# Substitutions in a minibinder against the putative HNH nuclease YajD

The surface covered by the binder on YajD, a putative HNH nuclease from Clostridium, was largely helical, with contributions from strands and loops, and it mixed nonpolar side chains with polar and charged ones. The starting minibinder had 68 residues, forming two helices and an aspartate tail.

Target sequence: MKYKGCPRCKRKMPLEVKGQCEDCKRNKYKYLKTLPSVKRDRVQKVYNNPQWARIRLEAIKRANGLCEVCKAQGRLKAGNEVHHIIKVANGNNHTHYDLDNLIYVCTKCHRIIEAMSLN

Starting binder: QQSPLSLKILRRLLRYFKKILRRLRRNGGSRKKIRIAQEWIDELSAAIRQYGGSDDDDDDDDDDDDDD

Predicted starting complex, target first:
């Protein structure tokens, strides 16, 4: 039976699981729970909106599949995740789906940004 | 052949990492994280200068803090 690693924790999980394993999804959802309930609902609606799926793909296309932080630093490395510069929790419709507020990043850059942002 | 990031994106990233660095210093963040944040700020500033932009952006202050 084939398995894949969780992109965050590397724990084995079935191939049919999309994205992160359940434990890592729970940790990300734990961050959302630290927001006031109104902000949490608003953030979830942004990610569930079909417009997000479309603009996310546009950000990857703009980046030509490369990490844009590495590119700004003169390096070439494949990207992995689309990140909001102004976080969804702190933004509005002008920033949620603004291509210029999205950046495609590799796993390393994403982890560094997350670590610096959350402590 | 190379398509640099737009100056708008570079300036947003620079502002973002400056806010991160300020918070790390104020809250006693690790020296490693402070060093990484400073390096990224320096590299972003250099990239902005390379494309003719100002790296000393007159952005808004830290968030208008109207959270409860």
């Amino acid at each position: 039976m084939k398995y894949k690693g969780c992109p965050r924790c590397k724990r084995k999980m079935p191939l049919e699981v999309k994205g992160q394993c359940e434990d890592c999804k729970r940790n990300k959802y734990k961050y959302l729970k630290t927001l006031p309930s109104v902000k949490r609902d608003r953030v979830q609606k942004v990610y569930n909106n079909p417009q997000w799926a479309r603009i996310r793909l546009e950000a990857i296309k703009r980046a030509n599949g490369l990490c844009e932080v590495c590119k700004a630093q003169g390096r070439l490395k494949a990207g992995n995740e689309v990140h909001h510069i102004i976080k969804v929790a702190n933004g509005n419709n002008h920033t949620h789906y603004d291509l210029d507020n999205l950046i495609y990043v590799c796993t390393k850059c994403h982890r560094i940004i997350e670590a610096m942002s959350l402590n | 052949q190379q398509s640099p990031l737009s100056l708008k994106i570079l300036r947003r990233l620079l502002r973002y990492f400056k806010k991160i660095l300020r918070r790390l210093r104020r809250n006693g963040g690790s020296r490693k994280k402070i060093r990484i944040a400073q390096e990224w700020i320096d590299e972003l500033s250099a990239a902005i200068r390379q494309y003719g932009g100002s790296d000393d952006d007159d952005d808004d202050d830290d968030d208008d803090d109207d959270d409860d």

All structures and binding effects described here came from computation rather than measurement. Each design was made by substituting residues in the incumbent, the best binder so far, and was compared with it.

## 1. L5M

Binder Leu5, in the loop before the first helix, rested against target Glu68. Set against the starting incumbent, the L5M variant was a stronger predicted binder and was carried forward. Met5 kept that contact and also reached target Lys71 and Ala72, probably because its longer, flexible side chain could spread along the helix. Elsewhere, binder Tyr16 switched its hydrogen bond from target Ser117 to His83, and binder Leu24 and Asn27 met target Met116 and Asn119, respectively.

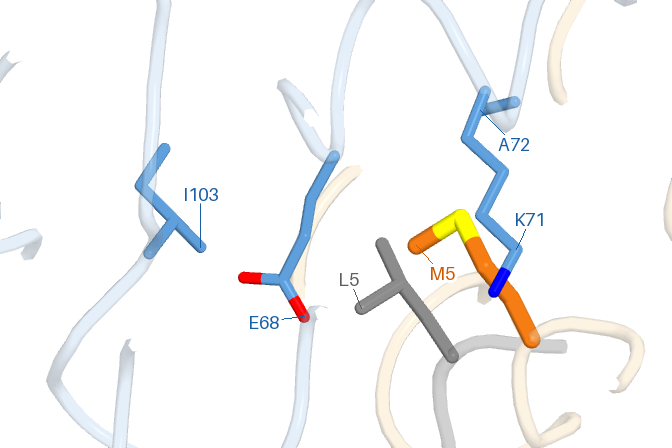
L5M beside target Glu68, Lys71, Ala72 and Ile103, with the old side chain gray, the new one orange and target residues blue. Throughout, dashed lines are the polar contacts of just the one model drawn; the text follows the consensus of the predictions, so the two can differ.

## 2. W40M

Binder Trp40, in the second helix, covered target Val69, Cys109, Ile112, Ile113 and Met116. Relative to the incumbent, W40M made the predicted interaction far weaker. The variant could not be placed reliably on the target. Methionine is also nonpolar, but it probably could not replace the broad, rigid indole ring across this patch.

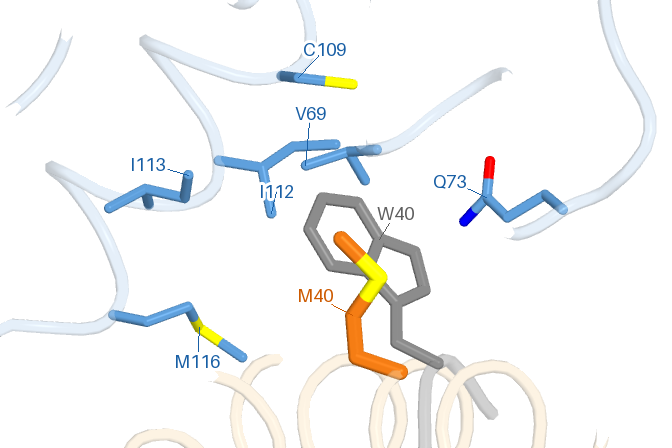
W40M with target Val69, Gln73, Cys109, Ile112, Ile113 and Met116.

## 3. D65W

Binder Asp65, in the tail, only grazed target Ile86. Against the incumbent, the D65W variant roughly tied on predicted affinity and was not retained. Trp65 found no lasting contact, suggesting that a large ring gained little on a probably mobile segment.

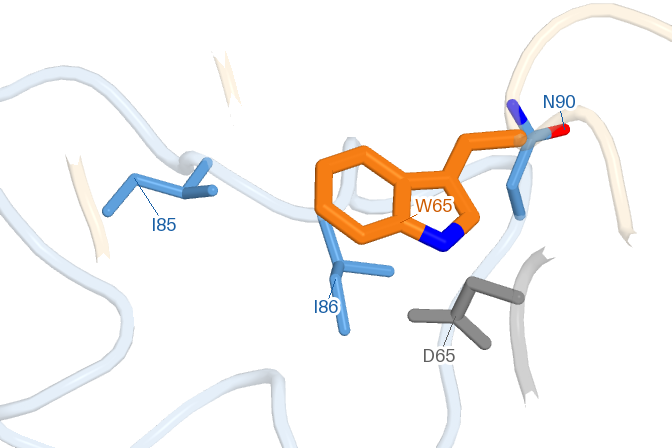
D65W near target Ile85, Ile86 and Asn90, with the old binder laid onto the new pose.

## 4. L24Q

Binder Leu24, late in the first helix, lay against target Met116 and Asn119. The L24Q substitution hurt predicted binding. Gln24 hydrogen-bonded to the Met116 backbone, and binder Tyr16 regained its bond to target Ser117, but binder Asn27 lost target Asn119. The polar bonds apparently did not repay the lost packing.

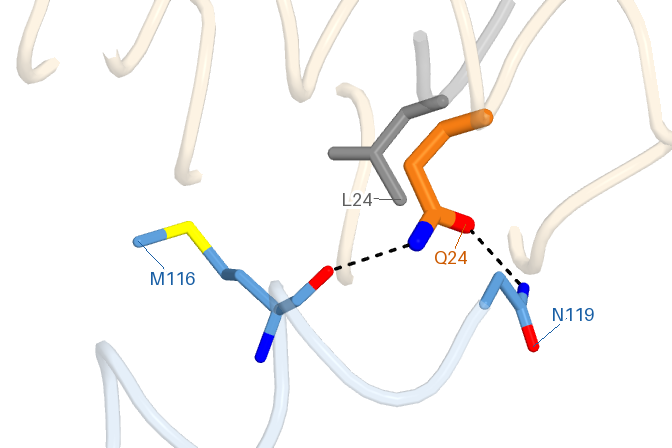
L24Q with target Met116 and Asn119.

## 5. P4Q

Binder Pro4, in the opening loop, had no persistent target contact. P4Q was judged about neutral for predicted binding and was not retained. Gln4 likewise stayed free of the target, which plausibly explained the indifference, although binder Asn27 lost its contact with target Asn119.

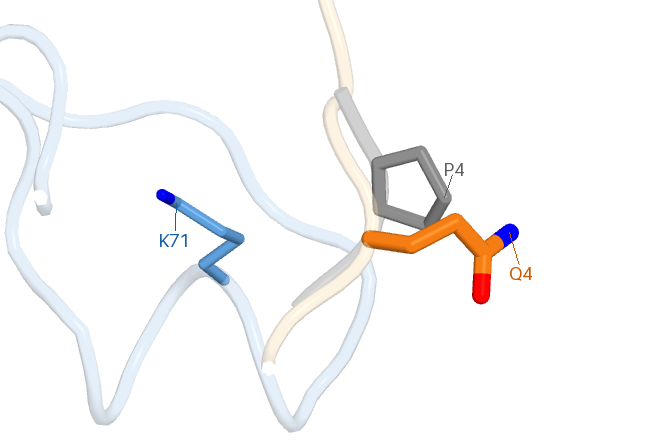
P4Q near target Lys71.

## 6. D65V

Binder Asp65, at the fringe of target Ile86, was next replaced by valine. With D65V, recognition of the target was expected to continue essentially unaltered, and the incumbent stood. Val65 settled against Ile86 and binder Gln2 met target Leu76, while binder Asn27 lost target Asn119. As with tryptophan, a nonpolar residue in the tail seemed to add little.

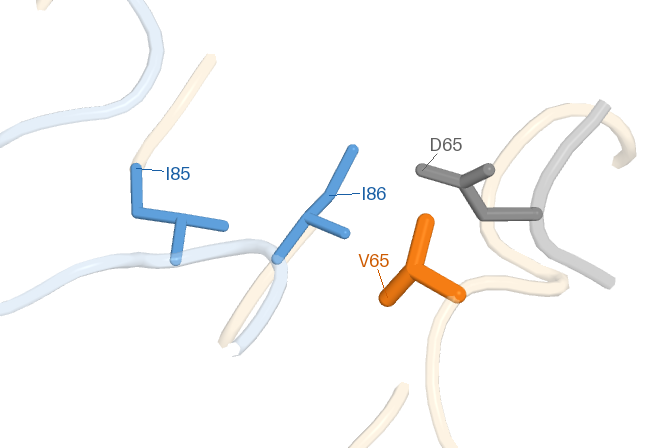
D65V near target Ile85 and Ile86, with the old binder laid onto the new pose.

## 7. I36R

Binder Ile36, in the second helix, lightly contacted target Ile112 and Met116. The I36R variant was a weaker predicted binder than the incumbent. Arg36 contacted both residues more fully, so lost contact was not the explanation. Placing a charge beside nonpolar side chains may have carried a desolvation cost.

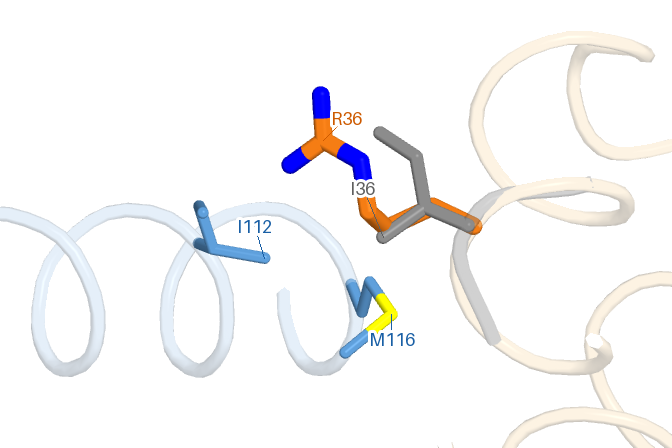
I36R with target Ile112 and Met116.

## 8. R12T

Binder Arg12, in the first helix, lay against target Ile85 and Asp100 and hydrogen-bonded to the Asp100 backbone. Relative to the incumbent, R12T made the predicted interaction stronger, and it was carried forward. Thr12 merely brushed those residues, and binder Leu24 lost target Met116, so the contacts did not explain the gain. Removing a long, flexible side chain might have eased the fit.

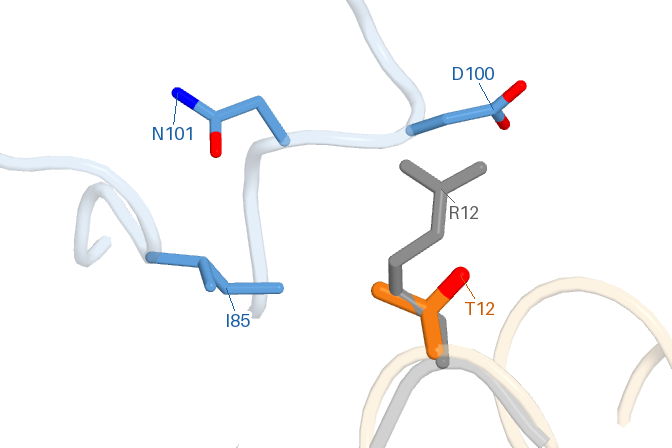
R12T with target Ile85, Asp100 and Asn101.

## 9. F17Q and I20L

In the binder's first helix, Phe17 contacted target Ile113, and Ile20 contacted target Met116. Against the incumbent, the variant with F17Q and I20L lost heavily on predicted affinity. No dependable binding arrangement emerged. Exchanging an aromatic ring for a polar amide on a nonpolar patch was a plausible cause, but neither substitution was tested alone.

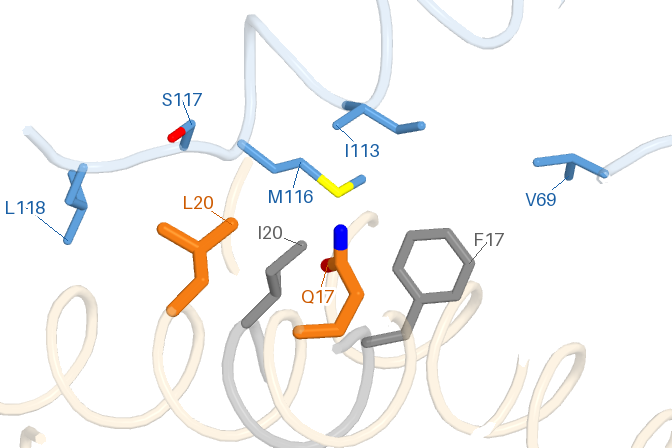
F17Q and I20L with target Val69, Ile113, Met116, Ser117 and Leu118.

## 10. I9D

Binder Ile9, early in the first helix, leaned against target Arg62. The I9D substitution severely hurt predicted binding and left the binder's placement uncertain. Although aspartate could in principle pair with arginine, it removed nonpolar bulk and put a negative charge near target Glu68, either of which could have been costly.

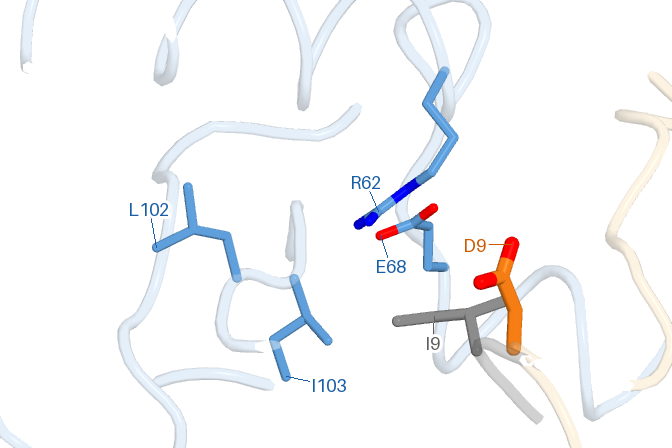
I9D with target Arg62, Glu68, Leu102 and Ile103, with the variant laid onto the earlier design's pose.

## 11. L44E

Binder Leu44, in the second helix, made only marginal contact with target Ala72. L44E was judged a large setback for predicted binding, and no trustworthy complex was obtained. So small a contact could hardly account for this. The leucine may have supported packing between the binder's helices, or the glutamate may have been partly buried without a partner.

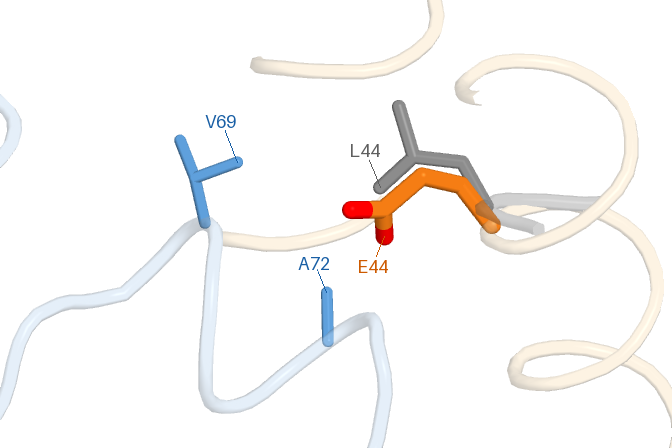
L44E near target Val69 and Ala72, with the variant laid onto the earlier design's pose.

## 12. P4L and L44I

In this incumbent, binder Pro4 skimmed target Lys71, and binder Leu44 skimmed target Ala72. With P4L and L44I together, recognition of the target was expected to improve, and both were carried forward. Leu4 held no stable contact, and Ile44 still touched Ala72 only lightly. However, binder Phe17 gained target Val69, and binder Leu24 gained target Met116 and Asn119. This suggested a better seating of the first helix, for which neither substitution could be credited alone.

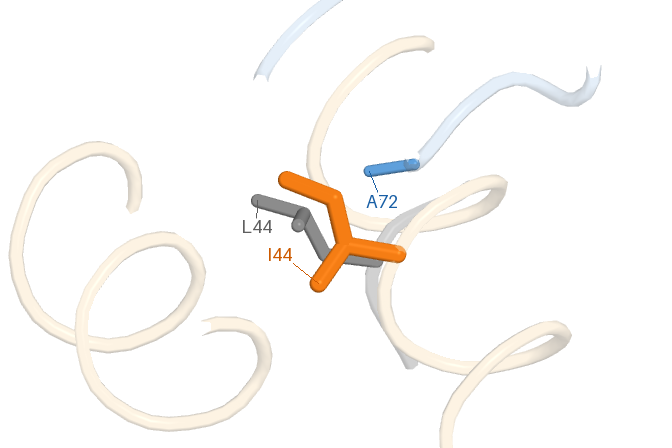
L44I near target Ala72.

## 13. A47N

Binder Ala47, late in the second helix, was in faint contact with target Ala72. The A47N variant was about equivalent to the incumbent as a predicted binder and was not retained. Asn47 hydrogen-bonded to the Ala72 backbone, and binder Ile44 closed against Ala72. At this edge, the new bond may simply have replaced one to water.

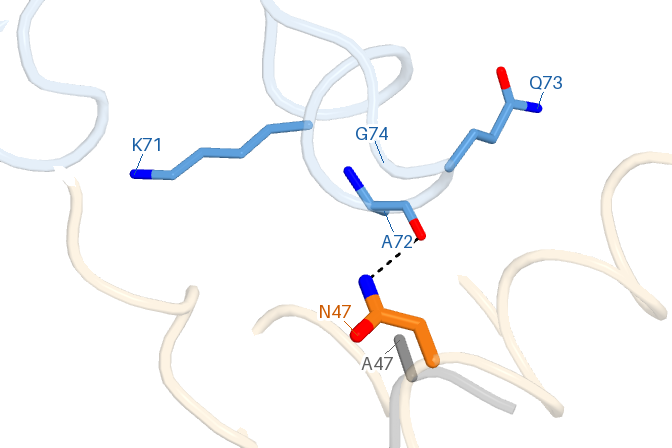
A47N with target Lys71, Ala72, Gln73 and Gly74.

## 14. Y16I and W40M

Binder Tyr16, in the first helix, hydrogen-bonded to target His83 and lay against it and Ile85, Ile103 and Ile113, while binder Trp40 covered the nonpolar patch described earlier. Relative to the incumbent, Y16I with W40M made the predicted interaction far weaker, with no reliable placement. Isoleucine lacks tyrosine's ring and hydroxyl, but W40M alone had already caused a large loss, so the cost of Y16I remained unknown.

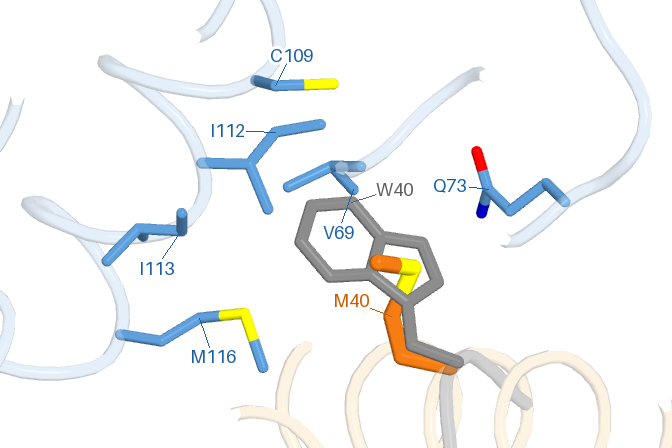
W40M with target Val69, Gln73, Cys109, Ile112, Ile113 and Met116.

## 15. E43S

Binder Glu43, in the second helix, lay against target Gln73 and hydrogen-bonded to it. The E43S variant roughly tied with the incumbent on predicted affinity and was not retained. Ser43 lost the bond and only brushed target Ala72 and Gln73, implying that this polar pairing contributed little.

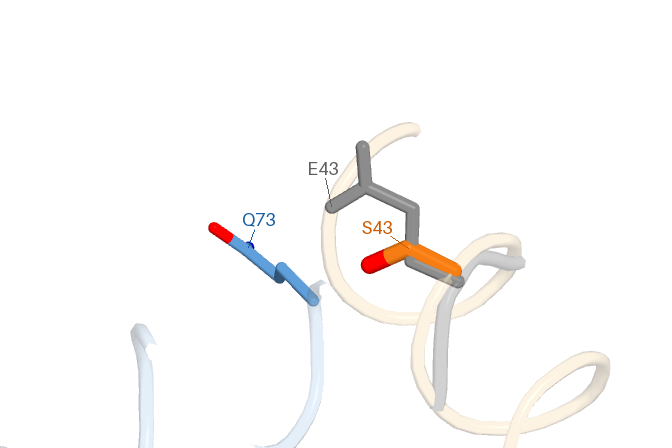
E43S near target Gln73.

## 16. I36M and A47N

Binder Ile36 now rested on target Met116, and binder Ala47 grazed target Ala72. Together, I36M and A47N were about neutral for predicted binding, and the incumbent stood. Met36 contacted target Ile112 and Met116, Asn47 again bonded to the Ala72 backbone, and binder Ile44 met Ala72, while binder Leu24 lost target Asn119. Since A47N alone was neutral, position 36 appeared to tolerate methionine, which reached the same residues as arginine without its charge.

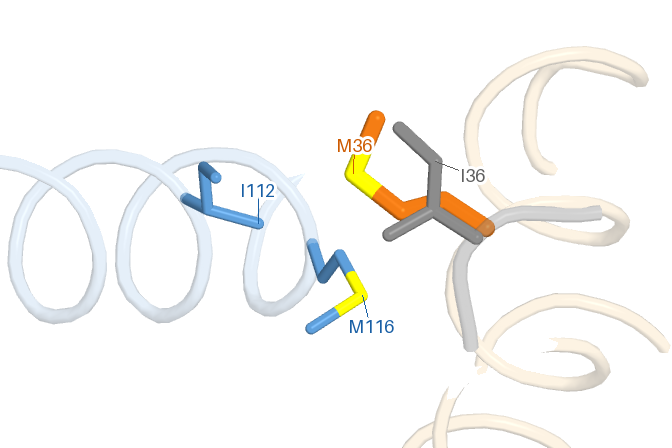
I36M with target Ile112 and Met116.

## The best design and the target's preferences

Design 12 was the best overall. It carried P4L, L5M, R12T and L44I, and was predicted to bind far better than the starting design, with a confidently modelled interface.

Final binder: QQSLMSLKILRTLLRYFKKILRRLRRNGGSRKKIRIAQEWIDEISAAIRQYGGSDDDDDDDDDDDDDD

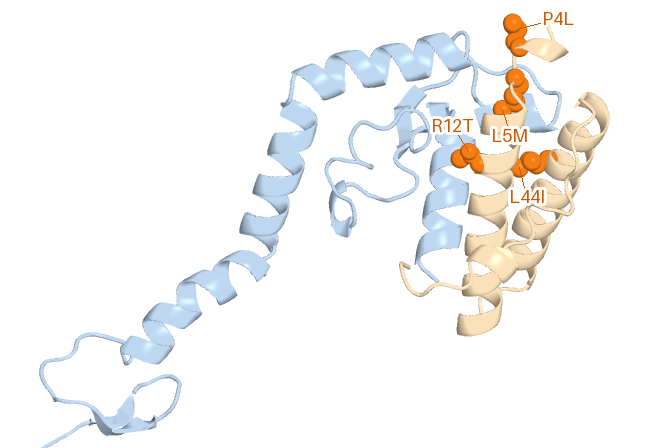
The whole final complex, with the target pale blue, the binder pale orange and the side chains that differ from the start as orange spheres.

The predictions favored nonpolar coverage of target Val69, Cys109, Ile112, Ile113 and Met116. The binder supplied it with the large ring of Trp40, flanked by Phe17, Ile20, Leu24 and an uncharged, nonpolar residue at position 36. Binder Tyr16 linked this patch to target His83, Ile85 and Ile103, though its contribution was never isolated. Along the target helix bearing Glu68, Lys71 and Ala72, methionine was preferred to leucine at binder position 5, and nearby Ile9 covered target Arg62 and Glu68. Threonine was preferred to arginine at binder position 12, and position 44 appeared to need an aliphatic side chain.

The predictions disfavored shrinking binder Trp40, introducing charge at positions 9, 36 or 44, and placing glutamine at position 24 or, less certainly, 17. Nonpolar substitutions in the tail and hydrogen bonds from binder positions 43 and 47 offered little predicted benefit.